The target is a TonB C-terminal domain-containing protein from Bacteroidota.

Target sequence: MNIKNFTKVFLIFSIMLVSFNSFSQKKQILTEEEQVQEEVGKEIETAFKSEAFLKKMSKKFPTIKGYVVTDISVVQNGKIATFFKVDSDIKDNDFFEFLSDYLLNYKFNFKLPKQQKYKIRQTIEI

Starting minibinder: EKKVVYLELEEKTEEEVAEYVFKRAENLRKKGYKNIRFIVNVKSDGKEKEYEIWFRDDDDDDYYDN

A model of the two together, with the target as the first chain:
């Protein structure tokens, strides 16, 4: 085996590995409102059914149950810029402080075109 | 820093409340507030309804530095 050839193959292989890391993990850009509404609904439902969320709820708010009707503004970086509590049968201020922080720090698995925003109504069961 | 605004309104629909609050929030953002919460009580037809709206600065953007 020629050491010069092995060194060249190793160098090329290393360059390809770096390139693969550079190309991975891009989020999809959603361009249609119906796609965004569907994906938001899916991700919100998954988040509020997650073990991590339910564990925190059982520790901090073990008796909180009810509904929350909200309008959220989803912006181009896949974040929520506005949380509008439209209606709820829950009356706990500390819970809504927690919920607002949770949603306003949530990051969706998609992005929007530049300068695109969507207002999306969700009903969340707690 | 966080800014909390309390409003007492009469005979406003949900859409009218949102429009009014969004205008007020824009002015507060221009004054440098990055986190704004509105607590709005609306009296209509002898009923009261409370709305809450949180605004957070969205200048954390991977898209804008191109």
């Amino acid at each position: 085996m020629n050491i010069k050839n092995f060194t060249k193959v190793f160098l090329i292989f290393s360059i390809m590995l770096v390139s693969f890391n550079s190309f991975s993990q891009k989020k999809q850009i959603l361009t249609e409102e119906e796609q965004v509404q569907e994906e938001v609904g899916k991700e919100i439902e998954t988040a509020f059914k997650s073990e991590a969320f339910l564990k925190k709820m059982s520790k901090k708010f073990p008796t909180i149950k009810g509904y929350v009707v909200t309008d959220i503004s989803v912006v181009q970086n896949g974040k929520i810029a506005t949380f509008f509590k439209v209606d709820s049968d829950i009356k706990d201020n500390d819970f809504f402080e927690f919920l607002s922080d949770y949603l306003l720090n949530y990051k969706f698995n998609f992005k929007l075109p530049k300068q695109q925003k969507y207002k999306i109504r969700q009903t969340i069961e707690i | 820093e966080k800014k909390v605004v309390y409003l007492e309104l009469e005979e406003k629909t949900e859409e009218e409340v949102a429009e009014y609050v969004f205008k007020r929030a824009e002015n507060l953002r221009k004054k440098g507030y990055k986190n704004i919460r509105f607590i709005v009580n609306v009296k209509s037809d002898g009923k009261e309804k409370e709305y809450e709206i949180w605004f957070r600065d969205d200048d954390d953007d991977d898209y804008y530095d191109n």

All structures and outcomes here were computed rather than measured, so every statement about binding is a prediction drawn from a modeled interface.

Trial 1 made the edit Glu14Lys, which came out far behind the starting design in the prediction. Glu14, in the binder's first helix, had rested against the target's Phe84 and Val86 and formed a salt bridge with its Arg121, despite lying near the like-charged Asp71. The variant could not be placed reliably on the target. Lysine might have suited Asp71, but it probably turned the attraction to Arg121 into repulsion.

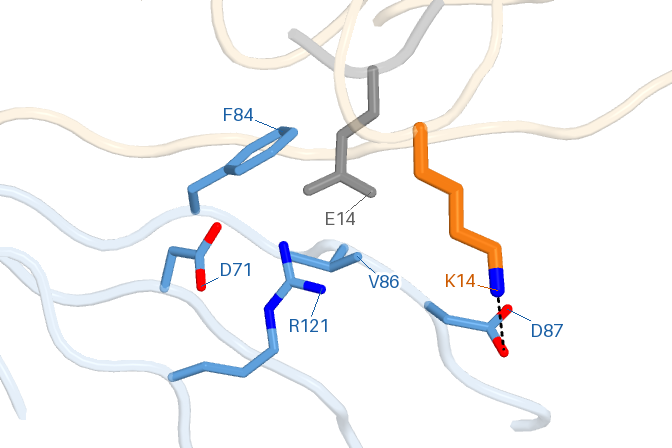
Glu14Lys near Asp71, Phe84, Val86 and Arg121, with the old side chain gray, the new one orange and target residues blue. Only one of the repeated predictions is pictured each time, with dashes for its possible hydrogen bonds; the text goes by what most predictions agree on, which may be fewer bonds.

Trial 2 combined Ala18Val and Arg29Lys, both in that helix, and the calculation strongly disfavored the pair. Ala18 had only grazed the target's Phe84, while Arg29 had no lasting target contact. No dependable binding mode emerged. A branched valine may have crowded the interface or strained the helix, but neither edit was tested alone.

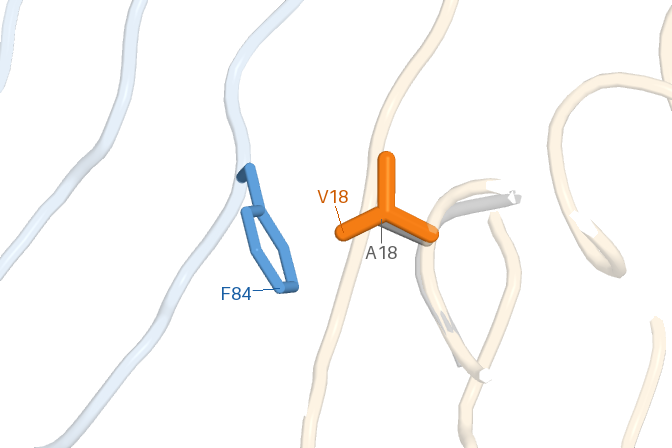
Ala18Val beside the target's Phe84.

In trial 3, Phe22Asn and Arg37Gln together were predicted to impair binding severely. Phe22, in the first helix, had lightly touched the target's Thr82. Arg37, on the binder's second strand, had hydrogen-bonded to Asn93 and paired with Glu97 on a target helix. The variant had no convincing placement, and losing either the hydrophobic ring or the positive charge could have been responsible.

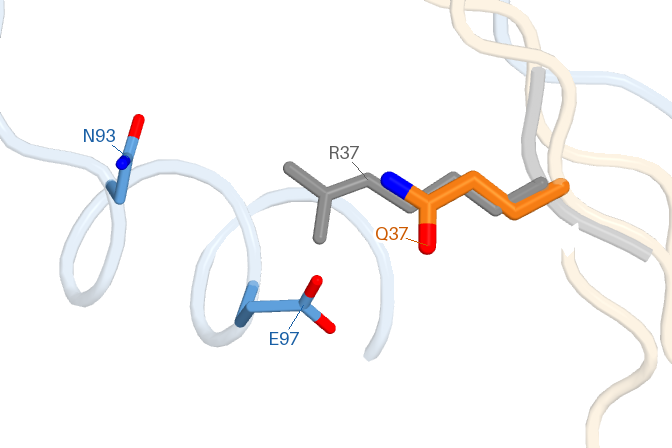
Arg37Gln with the target's Asn93 and Glu97.

Trial 4, Trp54Phe, came out level in the prediction, so the starting design stayed in place. Trp54, on the binder's third strand, had made a backbone hydrogen bond with the target's Phe83, packed against Phe83, Phe96 and Ser100, and hydrogen-bonded to Ser100. Phenylalanine lost that last bond and the Phe96 contact but kept the rest. Apparently a smaller ring could do the job.

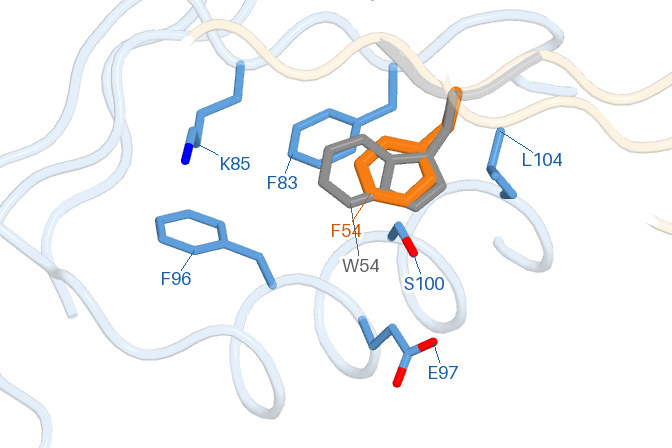
Trp54Phe among the target's Phe83, Phe96 and Ser100.

Trial 5 introduced Glu52Met, which was predicted to improve binding and became the best design so far. On the third strand, Glu52 had met the target's Lys85 through backbone hydrogen bonding, packing and a salt bridge. Methionine gave up the salt bridge, kept the other interactions and reached the target's Phe96, while the binder's Glu50 took over the pairing with Lys85.

Elsewhere, binder Arg37 lost its hydrogen bond to Asn93, binder Arg56 lost its salt bridge to Asp101, and binder Lys49 went from a salt bridge with Asp87 to packing against it. A flexible, nonpolar side chain against Phe96 seems to have outweighed those losses.

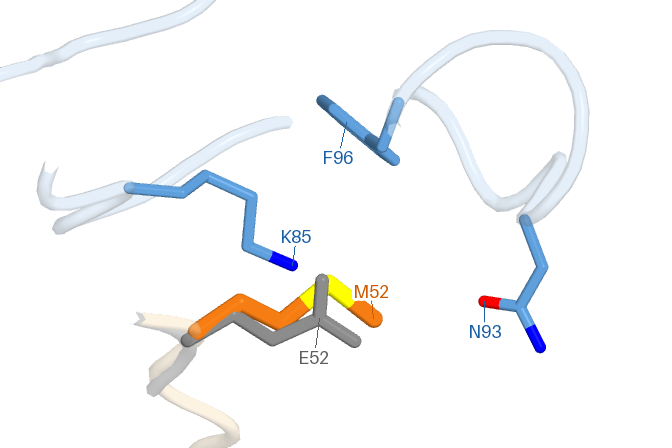
Glu52Met with the target's Lys85, Asn93 and Phe96.

Trial 6 added Glu50Asp and Asp62Ala to the Met52 design, with no appreciable change in predicted binding, and neither was kept. The shorter Asp50, on the third strand, only brushed the target's Lys85 and Val86 and no longer made the salt bridge. In the binder's tail, Ala62 lost the backbone hydrogen bond that Asp62 had made to the target's Gln76. Neither interaction looked essential.

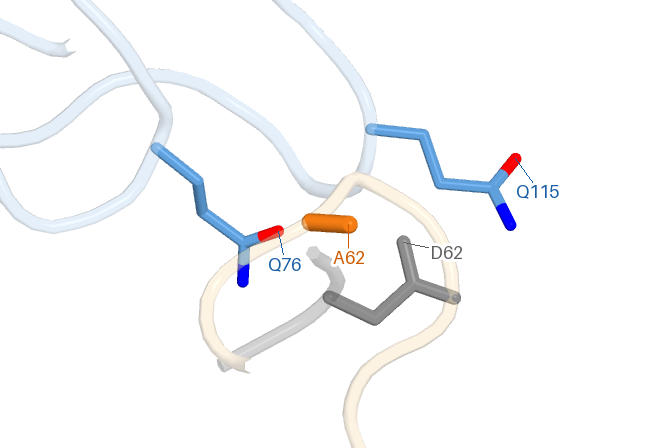
Asp62Ala with the target's Gln76 and Gln115.

The calculation was indifferent to Tyr63Phe in trial 7, and the edit was dropped. In the best design so far, this tail tyrosine only skimmed the target's Gln76 and Asn77, and phenylalanine made no persistent contact. The hydroxyl presumably had little to contribute.

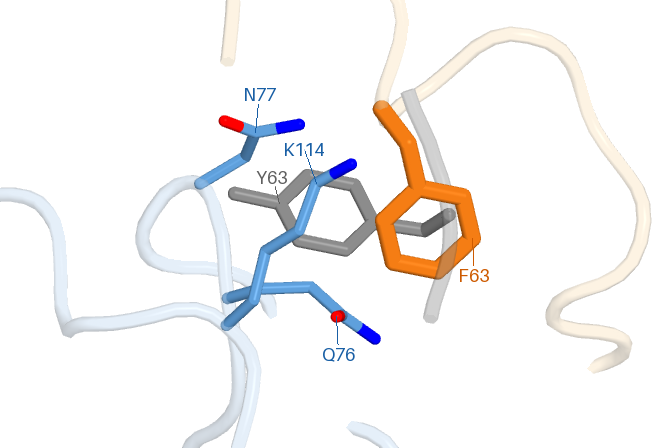
Tyr63Phe with the target's Gln76, Asn77 and Lys114.

Trial 8 paired Lys2His with Arg56Tyr and fell far behind in the prediction. Lys2, near the binder's N-terminus, had no stable target contact in the Met52 design. Arg56, in the loop just after the third strand, had lain against the target's Lys79 and Ala81 and made a backbone hydrogen bond with Ala81. The variant's position on the target was uncertain. A rigid ring may fit poorly at 56, although the histidine could not be ruled out as the cause.

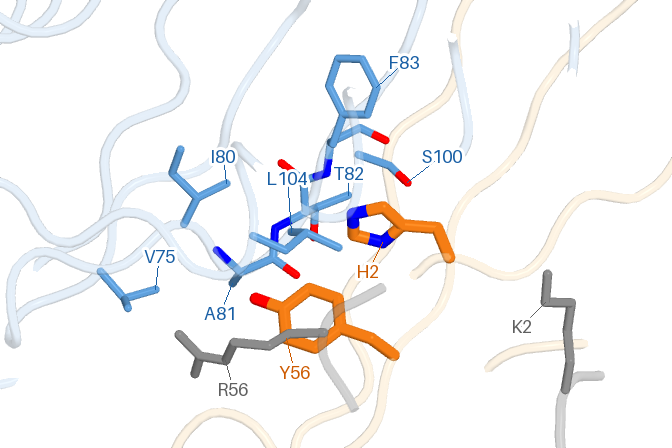
Arg56Tyr and Lys2His laid onto the earlier design's pose, with target residues including Ile80, Ala81 and Leu104.

With Asp62Phe and Tyr64Phe, trial 9 was neither favored nor disfavored, and the Met52 design stood. Phe62 traded the backbone hydrogen bond to the target's Gln76 for a glancing contact with its Lys117. Phe64 packed against Lys117, whereas Tyr64 had just reached Asn77. Aromatic rings can lie along a lysine's hydrocarbon stem, but in this probably mobile tail the exchange brought no net benefit.

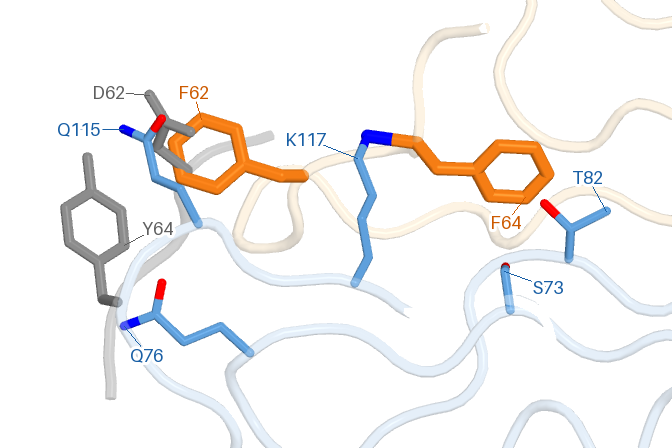
Tyr64Phe and Asp62Phe, with the old binder laid onto the new pose, near the target's Gln76 and Lys117.

Trial 10 was Phe55Tyr, and it was predicted to impair binding greatly. Phe55, at the end of the third strand, had packed against the target's Thr82, but tyrosine made only faint contact with Thr82 and Ala81. The binder also lost Glu14's packing on Phe84, Lys49's packing on Asp87 and Glu50's salt bridge to Lys85, while its Asp61 gained a hydrogen bond to Asn77. These scattered changes suggest that the added hydroxyl was hard to accommodate and shifted the binder along the interface.

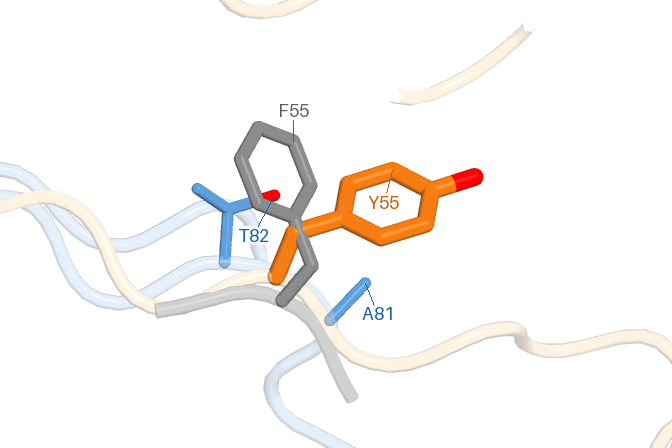
Phe55Tyr with the target's Ala81 and Thr82.

Tyr51Trp, in trial 11, was also heavily disfavored by the calculation. From the third strand, Tyr51 had covered the target's Phe84 and Val86, the same hydrophobic patch that the binder's Glu14 touched. With tryptophan, no reliable complex was found. The larger ring system may not have fitted in that shared space.

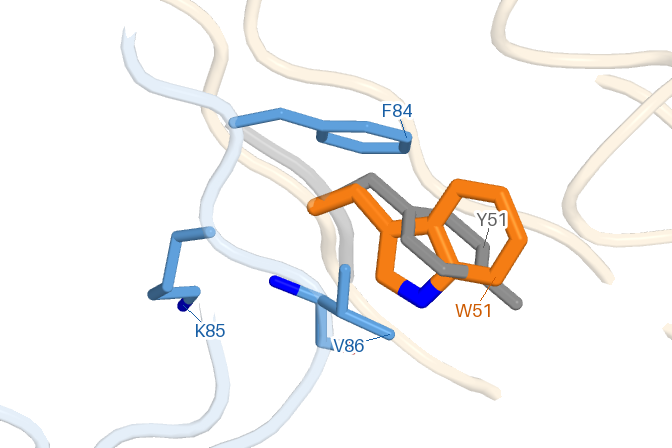
Tyr51Trp laid onto the earlier design's pose, with the target's Phe84, Lys85 and Val86.

Trial 12 tried Glu14Tyr, which came out about even with the best design so far and was not adopted. Tyrosine kept the packing against the target's Phe84 and Val86. It gave up the Arg121 salt bridge but replaced the like-charge approach to Asp71 with a hydrogen bond, and binder Lys49 slipped off Asp87. The gains and losses plausibly canceled. A negative charge at 14 therefore looked optional, even though lysine had fared badly.

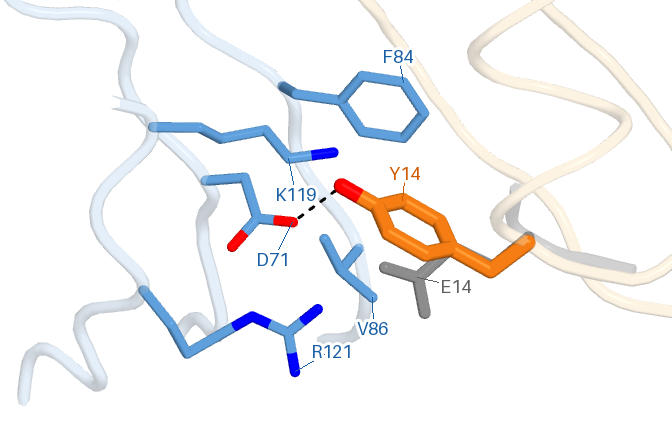
Glu14Tyr with the target's Asp71, Phe84, Val86 and Arg121.

In trial 13, Lys2Asn and Ile53Val left predicted binding essentially unchanged and were not carried forward. Neither side chain at position 2 held a target contact. On the third strand, Val53 packed against the target's Phe84 as isoleucine had, and the binder's Trp54 picked up a contact with Leu104. Both isoleucine and valine are branched, nonpolar and comfortable in strands, which likely explains the tolerance.

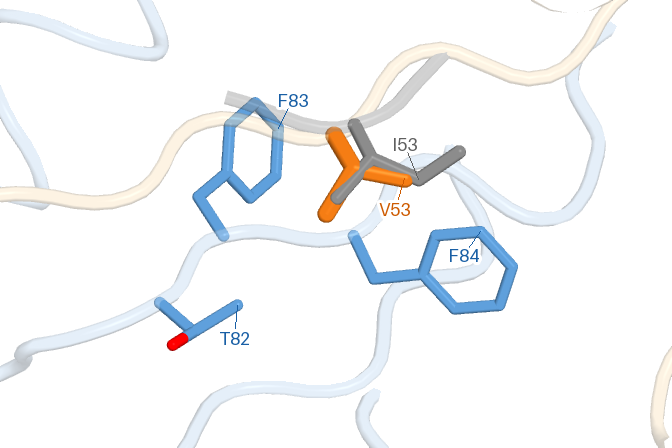
Ile53Val with the target's Thr82, Phe83 and Phe84.

Trial 14 brought together Glu14Trp and Glu50Trp, a combination predicted to impair binding sharply. It removed the glutamates that had paired with the target's Arg121 and Lys85, and the variant found no trustworthy placement. Each salt bridge had been lost in an earlier trial without a clear penalty, so the bulk of tryptophan, or losing both bridges at once, was a likelier cause. The two edits could not be separated.

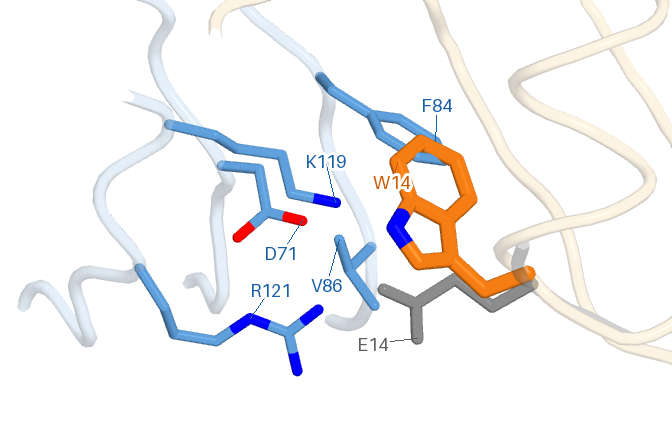
Glu14Trp laid onto the earlier design's pose, with the target's Asp71, Phe84, Val86 and Arg121.

Trial 15 made the edits Arg56Ala and Tyr63Trp and came out ahead in the prediction, so both joined Met52 in the best design so far. Ala56 kept the backbone hydrogen bond and packing with the target's Ala81, losing only the contact with Lys79. Trp63 had no lasting target contact, where tyrosine had grazed Gln76 and Asn77. No new contact explained the gain. Removing a long, positive side chain from beside Lys79 may have helped, though this trial alone could not assign the credit.

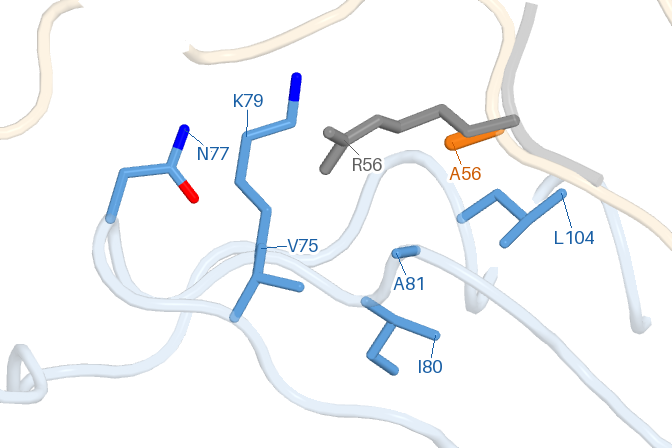
Arg56Ala with target residues including Lys79, Ile80 and Ala81.

Trial 16 reversed one of those edits with Trp63Tyr, and the prediction hardly moved, so Trp63 stayed. The restored tyrosine made just a slight contact with the target's Gln76. Since Ala56 held the advantage with either residue at 63, the previous gain most likely came from Arg56Ala.

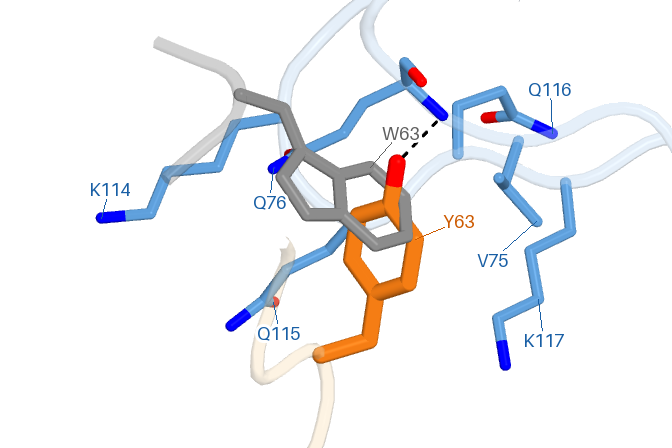
Trp63Tyr, with the old binder laid onto the new pose, near the target's Gln76 and Lys114.

Trial 17 combined Trp54Asp and Phe55Ser, which the calculation disfavored by a wide margin. Asp54 kept the backbone bond to the target's Phe83, the packing against Phe83 and Ser100, and a hydrogen bond to Ser100, but it no longer reached Phe96. Ser55 only brushed Ala81 and Thr82, in place of phenylalanine's packing on Thr82.

The binder's Glu50 also lost its salt bridge to Lys85, and its Ala56 shifted from Ala81 to Leu104. New contacts from binder Lys2 to Asp101 and binder Met52 to Phe83 did not compensate. Replacing neighboring rings with small polar groups probably left hydrophobic surface poorly covered, though each edit's share was unknown.

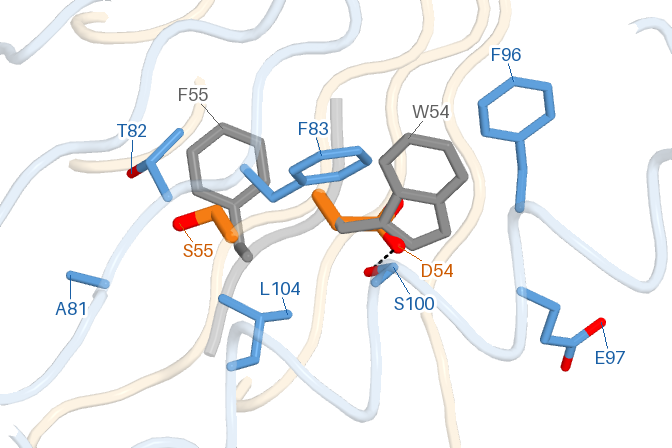
Trp54Asp and Phe55Ser with target residues including Thr82, Phe83, Phe96 and Ser100.

Trial 18 returned to Trp54Phe, now alongside Met52, Ala56 and Trp63. It was predicted to improve binding and was kept. Phenylalanine again lost the hydrogen bond to the target's Ser100, but this time it preserved the packing against Phe96 as well as Phe83 and Ser100, along with the backbone bond to Phe83. The changed neighbors at 52 and 56 may have let the smaller ring settle better than in trial 4. An edit that was neutral in one background was thus favored in another.

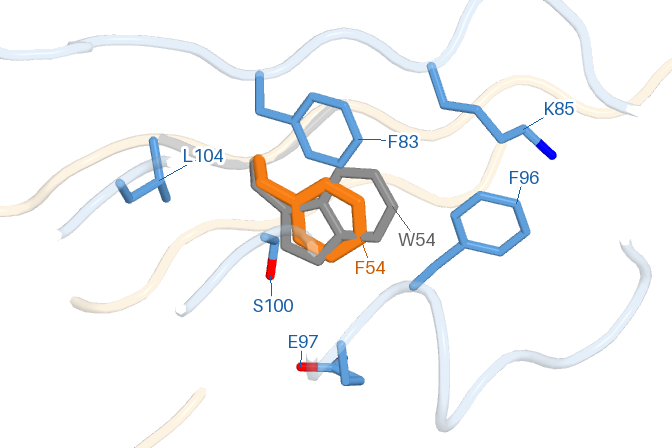
Trp54Phe with the target's Phe83, Phe96, Ser100 and Leu104.

That made the best design overall the one carrying Glu52Met, Trp54Phe, Arg56Ala and Tyr63Trp. It came out far ahead of the start in the prediction, with a confidently modeled interface.

Final sequence: EKKVVYLELEEKTEEEVAEYVFKRAENLRKKGYKNIRFIVNVKSDGKEKEYMIFFADDDDDDWYDN

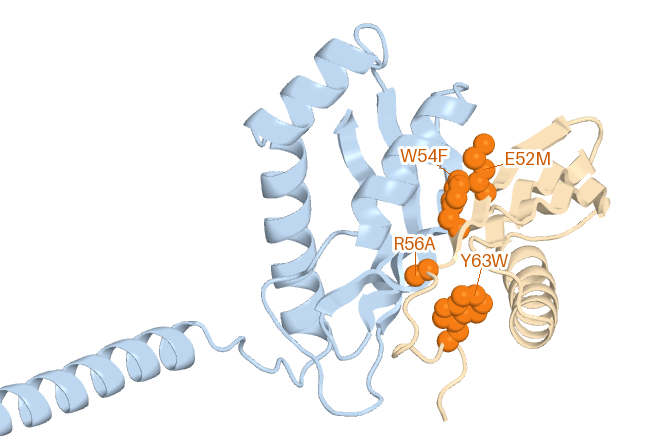
The whole final complex, with the target pale blue, the binder pale orange and side chains that differ from the start as orange spheres.

For this target, the predictions favor a binder strand running along the target's strand, with backbone hydrogen bonds from binder positions 52, 54 and 56 to Lys85, Phe83 and Ala81. On one face, they favor a flexible nonpolar methionine at 52 and an aromatic ring at 54, preferably phenylalanine in the final setting, both reaching the target's Phe96. A small alanine suits 56. On the other face, they favor Tyr51 over the target's Phe84 and Val86, isoleucine or valine at 53 against Phe84, and Phe55 against Thr82. The binder's helix completes that face with glutamate or tyrosine at 14, plus Ala18 and Phe22.

Around this core, the binder's Lys2 and Arg37 pair with the target's Glu97, and its Glu50 with Lys85, although the bridges from 2 and 50 appeared dispensable. Tail positions 62 to 64 made little predicted difference. The clearest things to avoid are lysine at 14, tryptophan at 51 and tyrosine at 55. On the weaker evidence of paired edits, the predictions also discourage small polar residues at 54 and 55, tyrosine at 56, tryptophan at 14 and 50, valine at 18, and giving up Phe22 and Arg37 together.